Student: The target is a carph-isopro domain-containing protein from Gluconobacter, possibly just one domain of it. Where does the antibody Fv sit?

Target: MANNAEEIVEILGGPSKAARLVGVKPPSIMGWRYRGRIPTKRIPQIIEAAKRLDPPVHLEPNDFFQLEDVR

Starting Fv: VH: QVQLVQSGAEVKKPGASVKVSCKASGYTSTIDTFSWVRQAPGQGIEWMGWILFGFSSKNYAQKVQGRVTMTTDRSTSTAYMDLRSLRSDDTAVYYCARNPVVLQGDPNEEPRMDVWGQGTTVTVSS VL: DVVMTQSPLSLPVTLGQPASISCRSSQSLVNSNGYTYLNWFQQRPGQSPRRLIYKASNRDSGVPDRFSGSGSGTDFTLKISRVEAEDVGFYYCMQILNSPLTFGGGTKVEIK

Tutor: On the target's loop from Leu53 to Glu60 and on helical residues including Glu7, Ile11 and Asp63. All structures and outcomes here are computed, not measured. HC and LC mark the binder's heavy and light chains, each numbered sequentially; unprefixed residues are the target's.

Student: What does the first round, HC Leu52Ile + LC Asn31Val, do?

Tutor: HC Leu52 rests against Ile11, and LC Asn31 hydrogen-bonds to the Lys51 backbone. The model finds binding less likely and cannot place the variant reliably. Valine's side chain cannot make that bond, which may contribute.

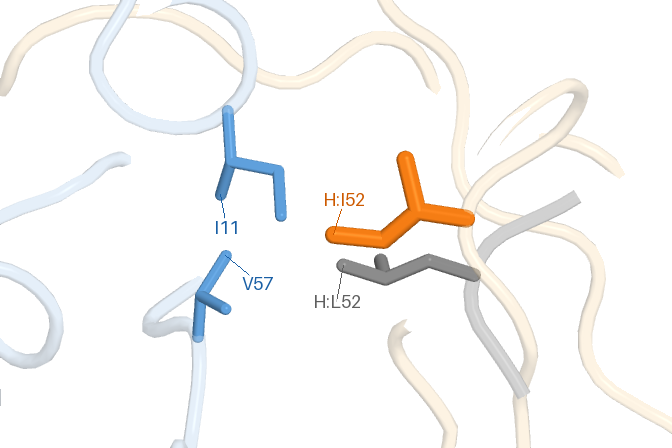
HC Leu52Ile near Ile11 and Val57, with the old side chain gray, the new one orange and target residues blue. Throughout, dashed lines are the polar contacts of just the one model drawn; only those that persist from model to model count as bonds in the text.

Student: And LC Leu101Val?

Tutor: The leucine grazes His58. Predicted binding is about as likely as before, so the start remains the working design. Valine has no steady contact, while LC Ile96 gains one with Pro55.

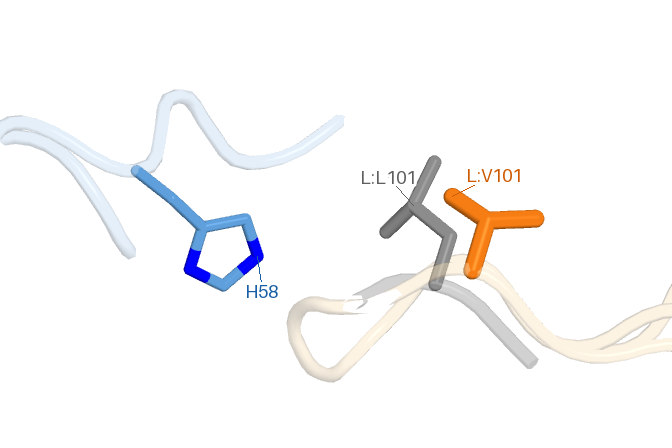
LC Leu101Val beside His58.

Student: HC Ser57Tyr + LC Leu101Ser?

Tutor: HC Ser57 lies against Asp63, and LC Leu101 brushes His58. This pair is less likely to bind, by the model. With no dependable structure, contacts cannot say why.

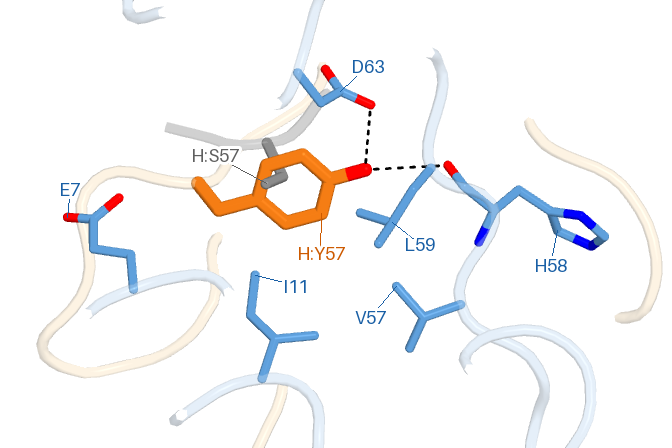
HC Ser57Tyr with Ile11, Leu59 and Asp63.

Student: What about HC Val101Leu + HC Gln104Glu + LC Asn31Ser?

Tutor: HC Val101 contacts Leu53 and Val57, HC Gln104 skims Arg52, and LC Asn31 bonds to Lys51. Modelled binding becomes less likely, and the placement is uncertain. Leucine may crowd the loop, or serine may fall short of the backbone.

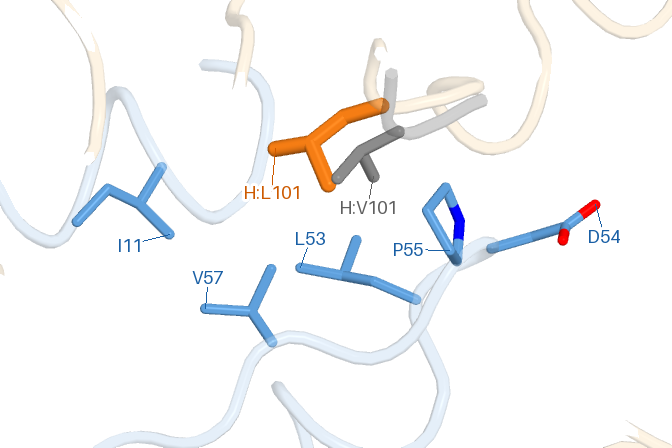
HC Val101Leu with Leu53, Asp54, Pro55 and Val57.

Student: And LC Asn31Ser + LC Ser99Gly?

Tutor: The originals meet the Lys51 backbone and His58, respectively. The prediction is a lower chance of binding, with no settled arrangement. All three variants replacing LC Asn31 lose ground, suggesting its bond matters, though none isolates it.

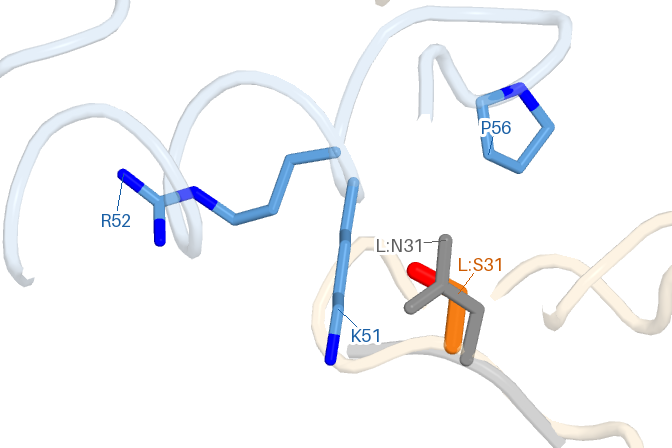
LC Asn31Ser near Lys51, Arg52 and Pro56.

Student: How does HC Phe55Lys + HC Ser57His + LC Ser99Tyr fare?

Tutor: HC Phe55 covers Glu7, Glu10 and Ile11; the serines touch Asp63 and His58, respectively. The computed chance of binding hardly moves, so nothing is kept. Lysine retains only Glu7, histidine adds Ile11 and Leu59, and tyrosine stays on His58. Elsewhere, HC Ile31 gains Glu10, but contacts with Val57, His58 and Glu60 disappear. Gains and losses may cancel.

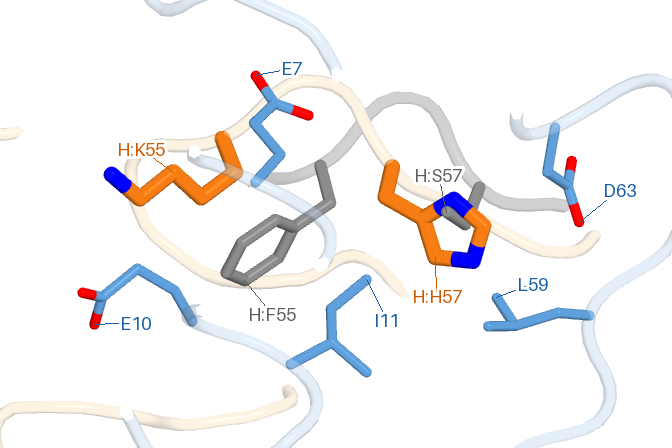
HC Ser57His + HC Phe55Lys with Glu7, Glu10, Ile11, Leu59 and Asp63.

Student: LC Ser32Gln + LC Tyr35Arg?

Tutor: LC Ser32 just reaches Arg52, and LC Tyr35 leans on Asp54. The model rates binding less likely and offers no trustworthy pose. Losing the ring or adding positive charge near Arg52 could be responsible.

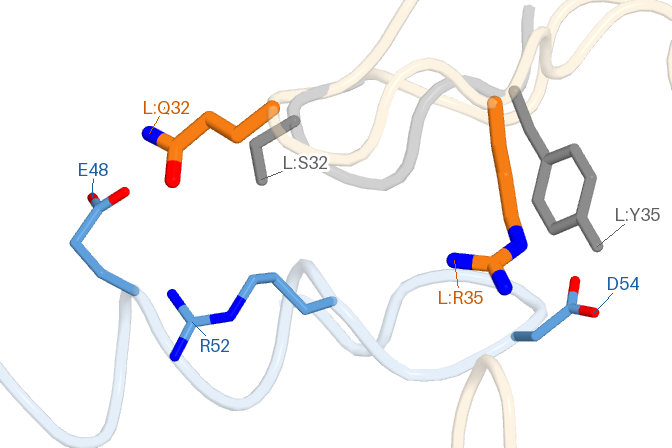
LC Tyr35Arg + LC Ser32Gln near Glu48, Arg52 and Asp54.

Student: What happens with HC Ser56Thr + HC Asp106Thr + LC Tyr37Leu?

Tutor: HC Ser56 hydrogen-bonds to Glu7, and HC Asp106 grazes Lys17. LC Tyr37 bonds to Asp54 and lies across it, Pro55 and Pro56. Binding is predicted to be less likely, with the geometry unresolved. Leucine lacks tyrosine's hydroxyl and flat ring, one plausible cost.

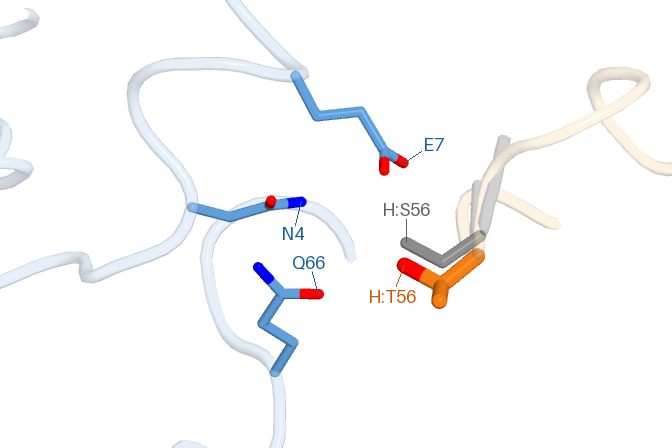
HC Ser56Thr laid onto the earlier design's pose, with Asn4, Glu7 and Gln66.

Student: And HC Ile31Val alone?

Tutor: Isoleucine sits against Ile11. The model sees much the same likelihood of binding, and the replacement is not adopted. Valine only brushes Glu10 and Ile11, so the extra methyl group seems to matter little here.

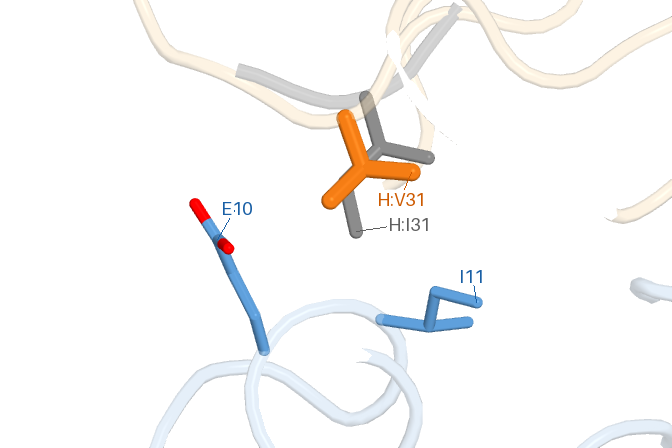
HC Ile31Val beside Glu10 and Ile11.

Student: What about HC Thr33Tyr + HC Ser57Val + LC Asn98Gln?

Tutor: HC Thr33 has no stable contact, HC Ser57 touches Asp63, and LC Asn98 skims His58. This variant is more likely to bind, by the model, and becomes the working design. Tyrosine lies on Pro55 and hydrogen-bonds to the backbone of Pro56 and His58. Valine keeps Asp63 and adds the hydrophobic Ile11 and Leu59, while glutamine still only skims His58. Tyrosine's reach and valine's nonpolar surface may both help, but their effects cannot be separated.

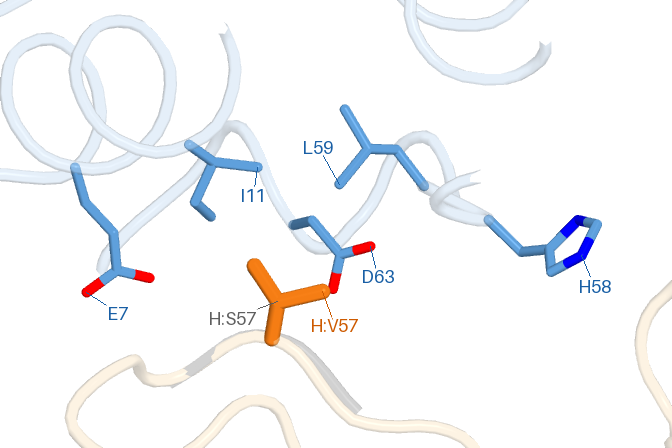
HC Ser57Val with Ile11, Leu59 and Asp63.

Student: HC Val57Ile + LC Asn33Asp + LC Ser99Ala?

Tutor: HC Val57 has the contacts just described, LC Asn33 bonds to the Arg52 backbone, and LC Ser99 meets His58. Predicted binding turns less likely. Isoleucine keeps valine's partners, but aspartate touches Arg52 without the bond, and alanine scarcely reaches His58. HC Tyr33 and LC Tyr35 also lose loop contacts. New salt bridges to Lys17 and Arg20 apparently fail to compensate.

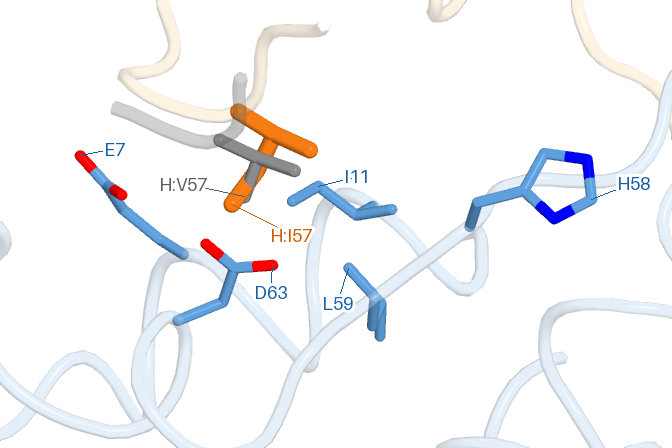
HC Val57Ile with Ile11, Leu59 and Asp63.

Student: What does HC Val102Pro do?

Tutor: Valine touches Asp54 and forms a backbone-to-backbone hydrogen bond with it. The model judges the variant less likely to bind. Proline contacts Asp54 and Pro55, but the bond is gone, probably because proline has no amide hydrogen to donate. HC Ile31 and HC Tyr33 lose packing too.

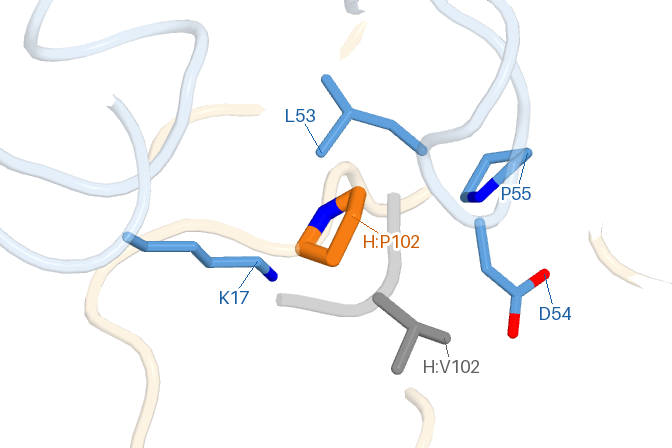
HC Val102Pro near Lys17, Leu53, Asp54 and Pro55.

Student: And HC Asn99Thr + LC Leu101Tyr?

Tutor: Neither original steadily touches the target in the working design. Binding is far more likely, by the model, and both replacements are kept. Threonine meets Pro55 and tyrosine meets His58, although HC Tyr33 loses its packing against Pro56 and HC Val102 against Asp54. A methyl group by proline and a ring by histidine plausibly fill space around the loop; neither earns the credit alone.

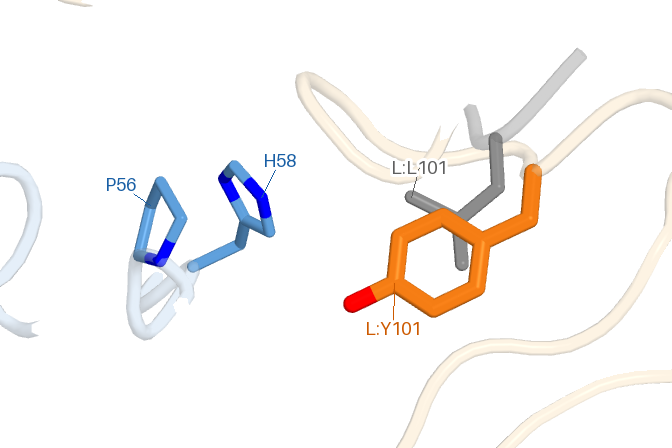
LC Leu101Tyr beside Pro56 and His58.

Student: How about HC Tyr33Met + HC Asn59Thr + HC Leu103Gly?

Tutor: HC Tyr33 holds Pro55 and the loop backbone, HC Asn59 grazes Glu60, and HC Leu103 rests on Gly13. The predicted likelihood of binding stays about level, and the working design stands. Methionine and glycine make only glancing contacts, and threonine nothing steady. Packing grows at Asp54 but shrinks elsewhere, so the contacts do not readily explain this tolerance.

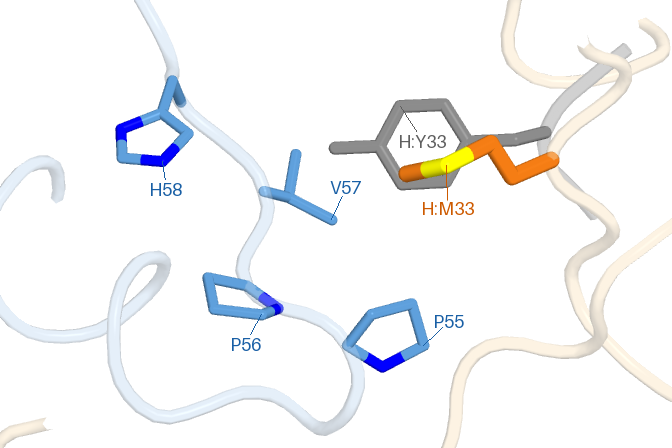
HC Tyr33Met with Pro55, Pro56, Val57 and His58.

Student: What does HC Ile31Val do in this background?

Tutor: Isoleucine still touches Ile11. This time the model finds binding more likely, and valine is carried forward. It now keeps the Ile11 contact. That does not explain the gain, but the differing outcomes suggest a replacement's value depends on its surroundings.

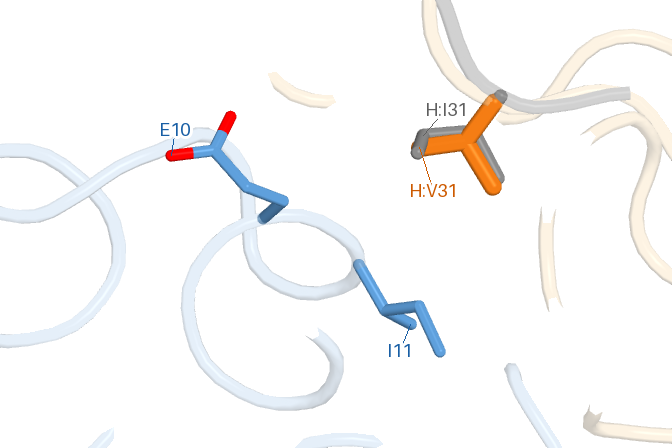
HC Ile31Val with Glu10 and Ile11.

Student: HC Leu103Phe + HC Met113Glu?

Tutor: Leucine contacts Gly13, while methionine has no lasting target contact. The computed chance of binding rises, and both replacements stay. Phenylalanine spreads over Leu12, Gly13, Lys17 and Leu53; glutamate finds no steady partner on the target. The broad ring probably covers this patch better, though an indirect effect of glutamate remains possible.

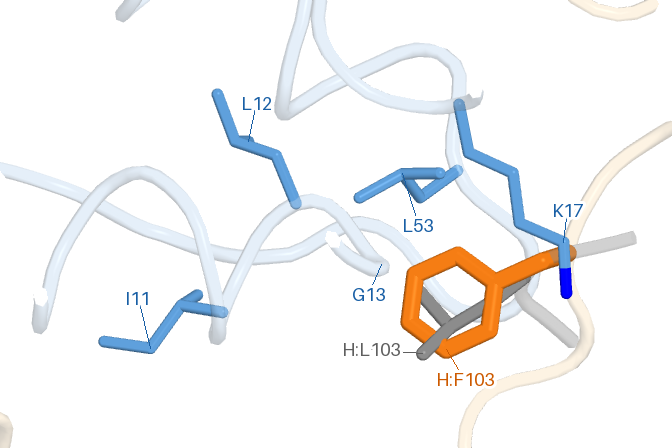
HC Leu103Phe with Leu12, Gly13, Lys17 and Leu53.

Student: And LC Asn33Asp + LC Ser99Ala?

Tutor: LC Asn33 now touches Arg52 and bonds to its backbone and that of Leu53; LC Ser99 contacts His58. The pair is less likely to bind, by the model. Aspartate merely brushes Lys51 and Arg52, and alanine loses His58, as do HC Tyr33 and HC Trp50. Unlike asparagine, charged aspartate cannot donate a side-chain hydrogen bond to a carbonyl. This pair may therefore also explain the earlier setback involving HC Val57Ile.

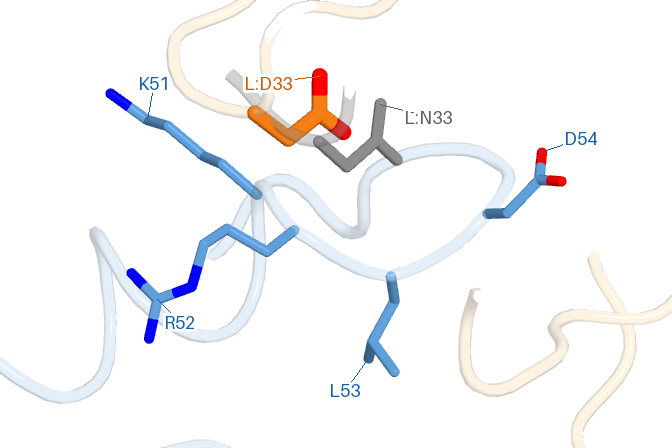
LC Asn33Asp near Lys51, Arg52, Leu53 and Asp54.

Student: Which design comes out best overall?

Tutor: The one carrying HC Ile31Val + HC Thr33Tyr + HC Ser57Val + HC Asn99Thr + HC Leu103Phe + HC Met113Glu + LC Asn98Gln + LC Leu101Tyr. The model rates it far more likely to bind than the start and is confident of its interface.

Final Fv: VH: QVQLVQSGAEVKKPGASVKVSCKASGYTSTVDYFSWVRQAPGQGIEWMGWILFGFSVKNYAQKVQGRVTMTTDRSTSTAYMDLRSLRSDDTAVYYCARTPVVFQGDPNEEPREDVWGQGTTVTVSS VL: DVVMTQSPLSLPVTLGQPASISCRSSQSLVNSNGYTYLNWFQQRPGQSPRRLIYKASNRDSGVPDRFSGSGSGTDFTLKISRVEAEDVGFYYCMQILQSPYTFGGGTKVEIK

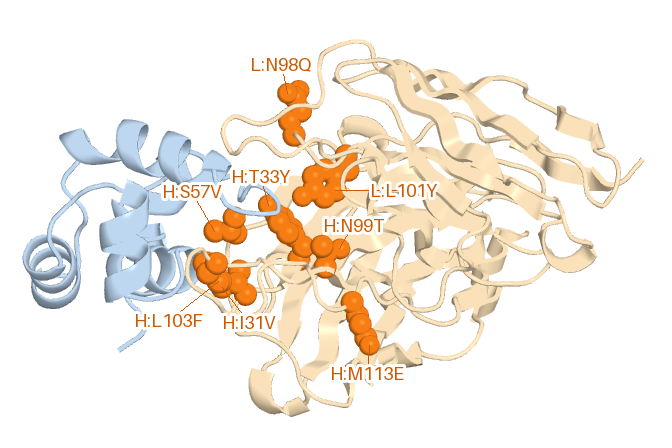
The final complex, with the target pale blue, the binder pale orange and side chains that differ from the start as orange spheres.

Student: So what does this target want from a binder?

Tutor: The predictions favor surrounding its loop with hydrogen bonds and close packing. Asp54 takes a hydroxyl from LC Tyr37, a positive charge from LC Lys55 and a backbone bond from HC Val102. The amides of LC Asn31 and LC Asn33 hold the preceding backbone. The largest gain pairs compact HC Thr99 on Pro55 with aromatic LC Tyr101 on His58. HC Tyr33 also fits here, although a variant with methionine holds level.

Around Ile11, they favor nonpolar side chains: small HC Val31 and HC Val57, alongside HC Leu52 and HC Phe55, with the ring of HC Phe103 over Leu12 and Gly13.

They disfavor proline at HC position 102. Less certainly, since those replacements come in groups, they also argue against giving up LC Asn31, LC Asn33, LC Tyr35 or LC Tyr37, or shrinking LC Ser99.